# A nanobody at the surface of a calcineurin-like phosphoesterase

The target, a calcineurin-like phosphoesterase domain-containing protein from Actinomycetes: MFVTAHLSDNHLDGGDRADERTARVMRYLEGLATPVDAILVTGDISDHGTVEEYRRAAELFKTETPLFTCPGNHDKRGPFREGLLGQAPDESPVNVAHTVGDVTFVMADSSIPGKPDGQFDDETMAWLDSVLADGDGPAFIAFHHPPVPLGLPLVDAMRQYGEDKLAEVLSRHPRVVALLCGHVHTAASTTFAGVPLRSAPSVGSSILFPWEENGLRHWSEGGPIDYDLPPSLLFHVLHDDGRLTTHQRVVP

The starting nanobody, numbered sequentially along its chain: EVQLVESGGGLVQPGGSLRLSCAASGFTFSFYSMAWFRQAPGKEREGVSGIRSFRGKTYYADSVKGRFTISSDNAKNTVYLQMNSLRPEDTAVYYCARITGKKLGELVEEDFDYWGKGTLVTVSS

Folding the sequences together gives this model.
């Protein structure tokens, strides 16, 4: 079996709280009796998109395990490249494909600079199609913004739009095992275009559900966010027969 | 630590058969394509056959198609090369290798990151 750890939404902000929660999750992963095959971080790694926040992320994410990232709506492409990836600043979408053995991780940039919602532009859609055509092993597509509503109205307003084009790409590439997302700060399980979709819970904070107290609190009043629940992550287990099993782990 | 250990080489007459084995350890075997390469005396190392252990896709060099069969056993973390109708020109050291690249196709050495020590196959009267 092939095991992927999936975290999201660290929101590093120069303070101690987000750093400690991120360090706690990384220590948990370092302490595993058997290392996972890959680690994914699906965006909103920094809160303000500063190079200093990304340099801190690079320190915290230091590991011998393959670790792959994509940006979210709080991330900024230039500083993300400079501070996290050690690259020259650039404002084009941060799109990268990786392989671990026969498994492909397509880390795609769903961000729209300066906006809270997401989209894959035409360049990113063409790149997705090209990367997925270039190989035949199992593939994951990872990006920040889910392309469908998840029953979380205040966050769903900031989802990925243009989903019909993504559905068309998926119809051509049955090698895609799942869509792996962040953004919503809760573990969610659904389908999109016949493909499993899983959002990771947040390292930084947790969403309050609309049916809970304060679950509809407007963003101007702090939003439907709980800062006290412990961080958690997902484990995606790809079986030899091609089945995918997802587990959630709370890191107290 | 990744380890690849070949076995099953030896001396065989033309028209004979051998089965090579490659025992693998130290990685998630089912999700790494494996290949056999060979190097004859005085020649460059060349790709012979490859297999994706996950769902069994195979590749064969033209020179061995119809004579050699690659297979895997995920439960034993082992790749096999069944070599039939052996010819003197099949004489070589045979190496097992693990892929580092993205697709199984033309077997290019640069796409493989771990190699066994090799097993000698001699086809002679």
């Amino acid at each position: 079996m092939f095991v992927t750890a999936h975290l999201s939404d660290n929101h590093l902000d120069g303070g101690d709280r987000a750093d400690e929660r991120t360090a706690r999750v990384m220590r948990y992963l370092e302490g595993l009796a058997t290392p996972v095959d890959a680690i994914l971080v699906t965006g909103d790694i920094s809160d303000h998109g500063t190079v200093e926040e990304y340099r801190r992320a690079a320190e915290l994410f230091k590991t011998e395990t393959p670790l792959f990232t994509c940006p979210g709506n709080h991330d900024k492409r230039g500083p993300f490249r400079e501070g996290l990836l050690g690259q020259a600043p650039d404002e084009s979408p941060v799109n990268v494909a990786h392989t671990v053995g026969d498994v492909t991780f397509v880390m795609a940039d769903s961000s729209i600079p300066g906006k809270p919602d997401g989209q894959f532009d035409d360049e990113t859609m063409a790149w997705l199609d090209s990367v997925l055509a270039d190989g035949d092993g199992p593939a994951f597509i990872a990006f920040h913004h889910p392309p469908v509503p998840l029953g979380l109205p205040l966050v769903d307003a900031m989802r990925q739009y243009g989903e019909d084009k993504l559905a068309e790409v998926l119809s051509r590439h049955p090698r895609v095992v799942a869509l792996l997302c962040g953004h919503v700060h809760t573990a969610a399980s659904t389908t999109f275009a016949g493909v499993p979709l899983r959002s990771a819970p947040s390292v930084g904070s947790s969403i309050l559900f609309p049916w809970e107290e304060n679950g509809l609190r407007h963003w101007s009043e702090g939003g439907p966010i709980d800062y006290d629940l412990p961080p958690s992550l997902l484990f995606h287990v790809l079986h030899d027969d091609g089945r995918l099993t997802t587990h959630q782990r709370v890191v107290p | 630590e990744v380890q690849l250990v070949e076995s099953g080489g030896g001396l065989v007459q033309p028209g004979g058969s051998l089965r090579l084995s490659c025992a693998a350890s130290g990685f998630t075997f089912s999700f790494y394509s494996m290949a056999w390469f060979r190097q004859a005396p005085g020649k460059e190392r060349e790709g012979v056959s490859g297999i994706r252990s996950f769902r069994g896709k195979t590749y064969y060099a033209d020179s061995v198609k119809g004579r050699f069969t690659i297979s895997s056993d995920n439960a034993k973390n082992t790749v096999y090369l069944q070599m039939n109708s052996l010819r003197p020109e099949d004489t070589a050291v045979y190496y097992c290798a693990r892929i580092t690249g993205k697709k199984l196709g033309e077997l290019v050495e640069e796409d493989f990151d771990y190699w066994g020590k090799g097993t000698l196959v001699t086809v002679s009267s």

The target site combined nonpolar residues (M1, F2, V103, P138 and L238) with exposed aspartates (D37, D102, D134, D136 and D240), mostly on loops and strands. All structures and binding effects here were computed, so experiments might show otherwise.

## CDR1 and the tip of CDR2

The first mutant combined F31H, S33N and R55H. Binder F31 had rested against target M1, F2 and L238 and shared a backbone hydrogen bond with target D102. Binder S33 also bonded to D102, while R55 grazed target G242. Predicted binding was greatly reduced, and the starting design remained the incumbent. No reliable pose emerged, leaving the cause uncertain, although histidine may have been too polar for the surface beneath position 31.

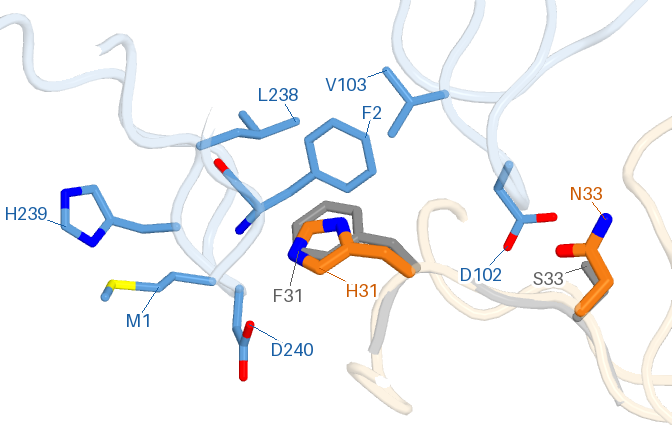
F31H and S33N overlaid on the incumbent's pose near target M1, F2, D102 and L238, with old side chains gray, new ones orange and target residues blue. The close-ups each come from a single predicted structure, whose polar contacts are dashed; the discussion ignores those that don't recur across predictions.

T28I and S33Y replaced binder hydroxyl residues that hydrogen-bonded to target D37 and D102, respectively. Predicted affinity was far lower, and the mutant could not be placed with confidence. Isoleucine lacked a hydroxyl and tyrosine may have been too bulky, but their effects were not separated.

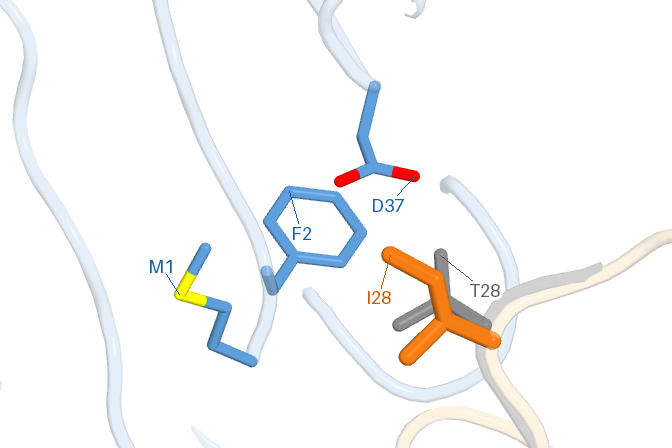
T28I overlaid on the incumbent's pose beside target M1, F2 and D37.

R55G removed the CDR2 side chain that grazed target G242, while V108I altered a CDR3 residue with no lasting target contact. Predicted binding improved, making this mutant the incumbent. Neither new residue steadily touched the target. Elsewhere, binder S53 gained a hydrogen bond to target D102, binder R52 stopped packing against it, and binder K57 lost its salt bridge to target D136. Glycine may have let CDR2 settle differently, though V108I could also have contributed.

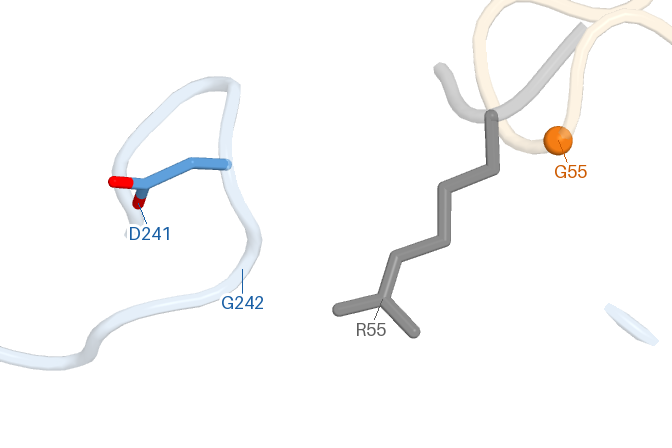
R55G beside target D241 and G242.

## The CDR1 aromatics and the CDR2 flank

F31R and Y32R put positive charges where binder F31 had covered target M1, F2 and L238 and binder Y32 had lain against target G101. The pair was expected to reduce affinity sharply, and no dependable pose was found. Despite the nearby aspartates, this largely nonpolar spot probably suited arginine poorly.

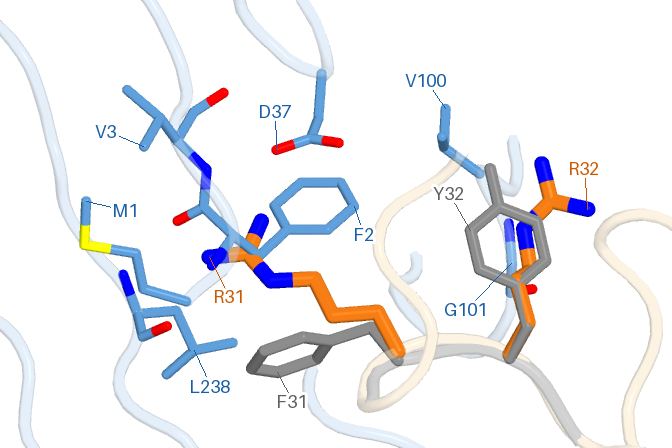
F31R and Y32R overlaid on the incumbent's pose near target M1, F2, G101 and L238.

Y32F alone removed the hydroxyl from the ring lying on target G101. Predicted affinity fell steeply. The new ring touched target V100 as well as G101, but binder K102 lost its salt bridge to target D134. The hydroxyl may have helped position the loops, although no listed contact explained how.

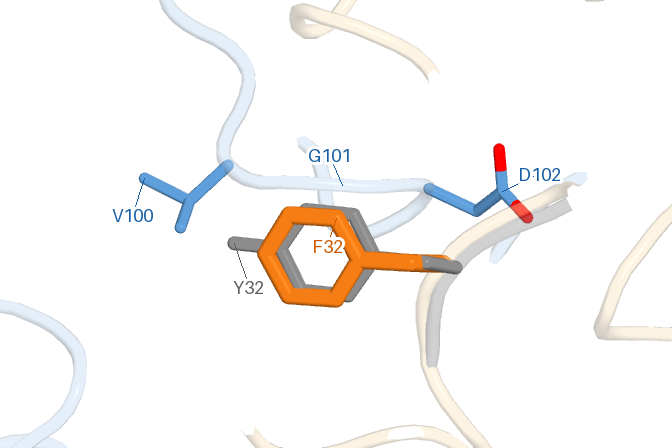
Y32F beside target V100, G101 and D102.

K57G removed a CDR2 side chain that no longer made steady contact with the target. Predicted binding was much reduced, with no trustworthy pose. Direct contacts did not explain this; the loop may have become too flexible or lost a useful charge near an acidic surface.

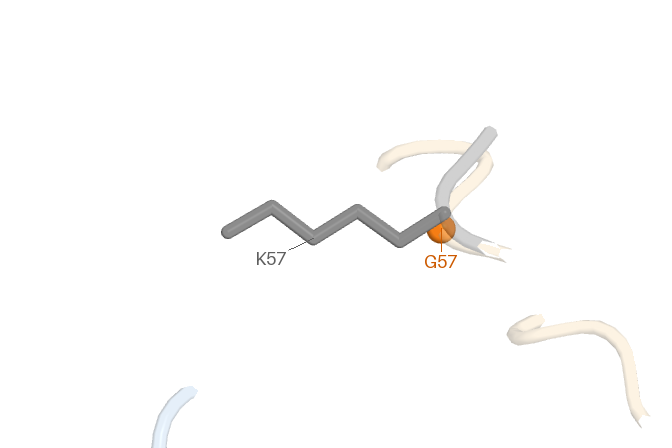
K57G overlaid on the incumbent's pose, with no target residue close enough to draw.

F31I exchanged the ring on target M1, F2 and L238 for a smaller, branched side chain. Predicted affinity was higher, and the substitution was carried forward. Binder I31 touched target F2 and G101 and kept the backbone bond to D102. Binder F54 now reached target M1, while binder K103 and G105 gained hydrogen bonds to target A133 and D136, respectively. Isoleucine seemingly preserved nonpolar contact while letting the other loops adjust.

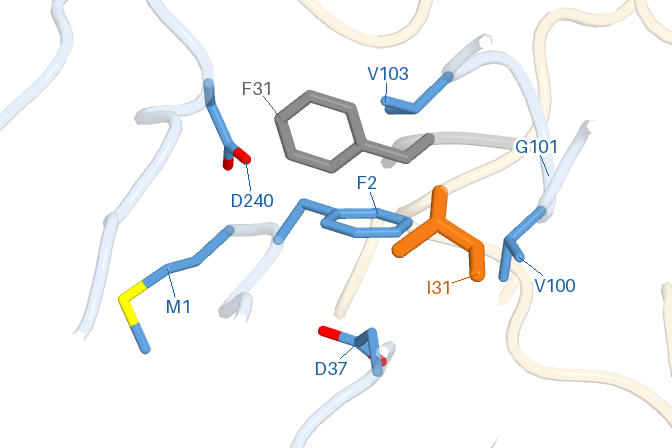
F31I among target M1, F2, D37 and G101.

## CDR2 and the nonpolar patch

F54Y added a hydroxyl to the binder ring nestled among target M1, F2, V103, P138, L238 and H239. The result was far lower predicted affinity. Y54 packed only against target P138 and D240, and binder N74 lost its hydrogen bond to D240. New backbone bonds elsewhere did not compensate. The cost of burying a hydroxyl probably displaced the ring.

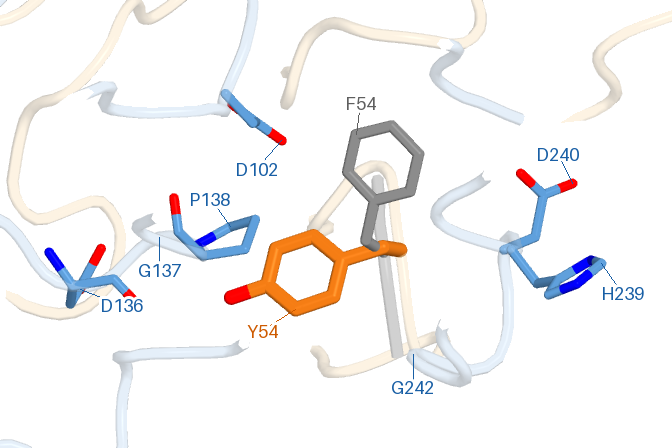
F54Y near target P138, H239 and D240.

The next mutant carried S33N, G55Y and K102Y. In the incumbent, S33 hydrogen-bonded to target D102, G55 shared a backbone bond with target D240, and K102 formed a salt bridge with target D134. Predicted binding dropped heavily, and no convincing pose remained. Lost charge pairing, a constrained CDR2 turn or crowding at position 33 could each have been responsible.

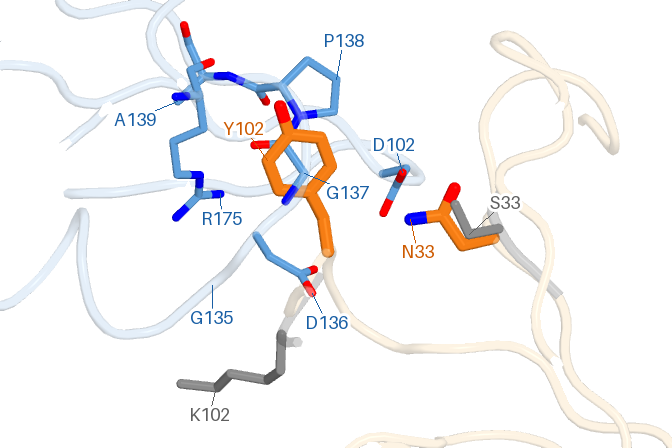
K102Y and S33N overlaid on the incumbent's pose near target D102, G135 and D136.

S33D, F54Y and L104H changed the serine bonded to target D102, the ring on the nonpolar patch, and a CDR3 leucine whose backbone bonded to target D136. Together they were expected to reduce affinity greatly. The pose was unresolved, but F54Y had already fared badly alone, and binder D33 might have repelled target D102.

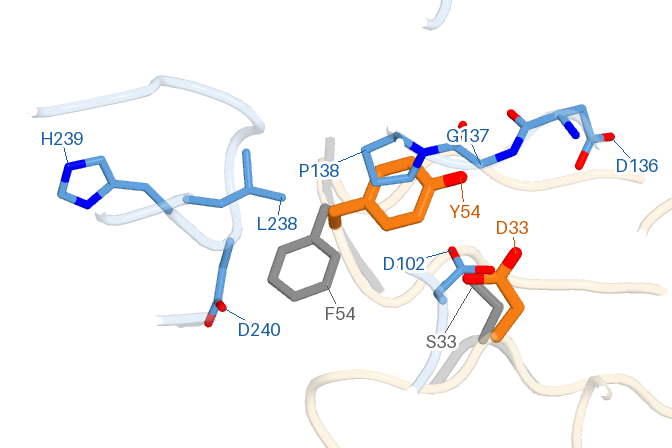
F54Y and S33D overlaid on the incumbent's pose near target D102, P138 and L238.

## CDR3 and its neighbouring loops

Y32F, Y59T and G101S came together. Binder Y32 had rested on target G101, and binder Y59 had brushed target D136. The binder's own G101 had lightly touched target T99, G101, T104 and G135. Predicted affinity was lower, so the incumbent stood. Binder S101 hydrogen-bonded to target T104 and the backbone of D136 and G137, while binder F32 kept its packing and T59 made no steady contact. However, binder K103 stopped packing against target D134, and binder G105 lost its bond to target D136. CDR3 may merely have traded contacts while Y32F again carried a cost.

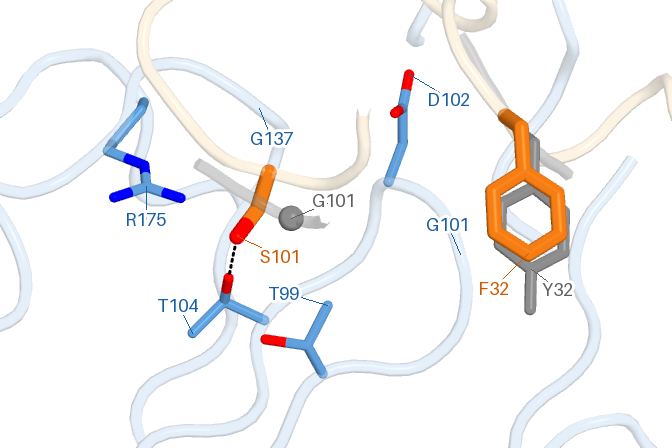
Binder G101S and Y32F near target G101, T104 and G137.

G56I added a branched side chain to a CDR2 residue that just reached target D240. Predicted binding was greatly reduced. I56 still only skimmed D240; binder F54 gained packing against target D102 and D240, but binder N74 lost its bond to the latter. The turn probably needed glycine's backbone freedom.

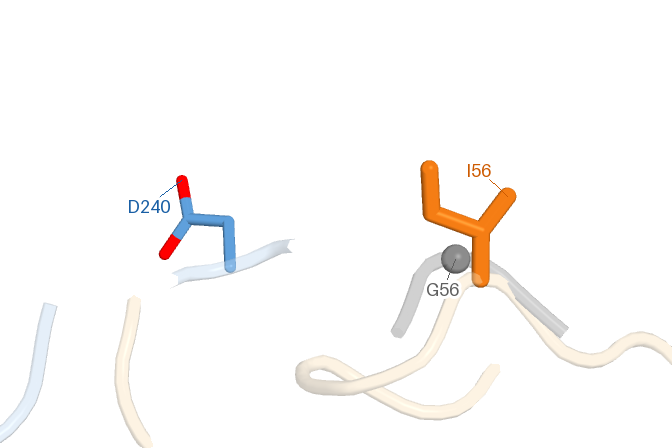
G56I beside target D240.

Y32A, F54H and G105R altered the ring on target G101, the ring on the nonpolar patch, and the glycine whose backbone bonded to target D136. Predicted affinity was much lower, and the complex could not be modelled reliably. Weaker packing at binder positions 32 and 54 was a plausible cause, though no substitution was isolated.

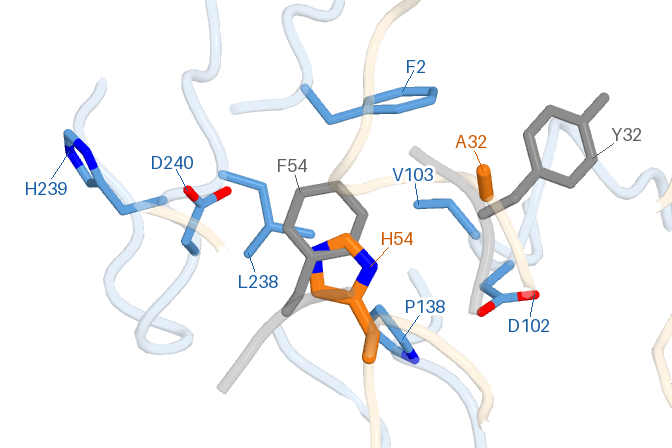
F54H and Y32A near target F2, D102, V103, P138 and L238.

I31F, I99L and G105S followed. Binder I31 had touched target F2 and G101, binder I99 had grazed target D102, and binder G105 had bonded through its backbone to target D136. The combination was expected to enhance affinity and became the incumbent. F31 packed against target F2 and D37, L99 still grazed target D102, and S105 added a side-chain hydrogen bond to target D136. Binder F54 lost contact with target M1. The serine's bond offered a plausible explanation, especially as phenylalanine had earlier trailed isoleucine at position 31, but it was not tested alone.

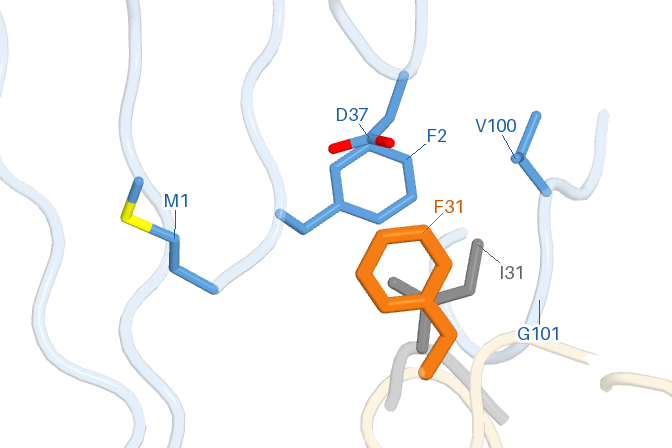
I31F near target F2, D37 and G101.

## The whole interface

The best design carried R55G, I99L, G105S and V108I, and its predicted affinity was far higher than the starting nanobody's.

Its sequence: EVQLVESGGGLVQPGGSLRLSCAASGFTFSFYSMAWFRQAPGKEREGVSGIRSFGGKTYYADSVKGRFTISSDNAKNTVYLQMNSLRPEDTAVYYCARLTGKKLSELIEEDFDYWGKGTLVTVSS

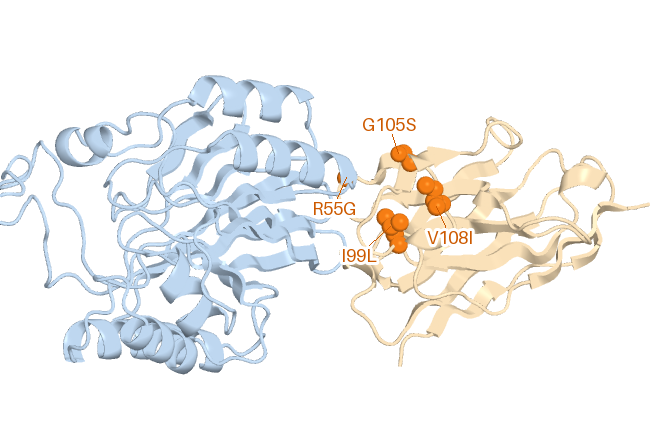
The final complex, with the target pale blue, the binder pale orange and side chains differing from the start as orange spheres.

The predictions favored nonpolar packing surrounded by partners for the target's aspartates. For packing, that meant phenylalanine at binder position 54 against target F2, V103, P138 and L238, phenylalanine or isoleucine at 31 against target F2, and tyrosine at 32 over target G101.

Around these, the favored binder offered small hydrogen-bond donors: S33 and S53 to target D102, S105 to target D136, and N74 to target D240. Its R52 paired with target D102 and D136, and its K102 and K103 lay at target D134. Glycines at 55 and 56 and lysine at 57 appeared to suit CDR2.

The predictions disfavored adding a hydroxyl at 54, removing one at 32, placing isoleucine at 56 or stripping the side chain from 57. Polar or charged residues at 31 and larger residues at 33 also looked unfavorable, though they were tried only in combination.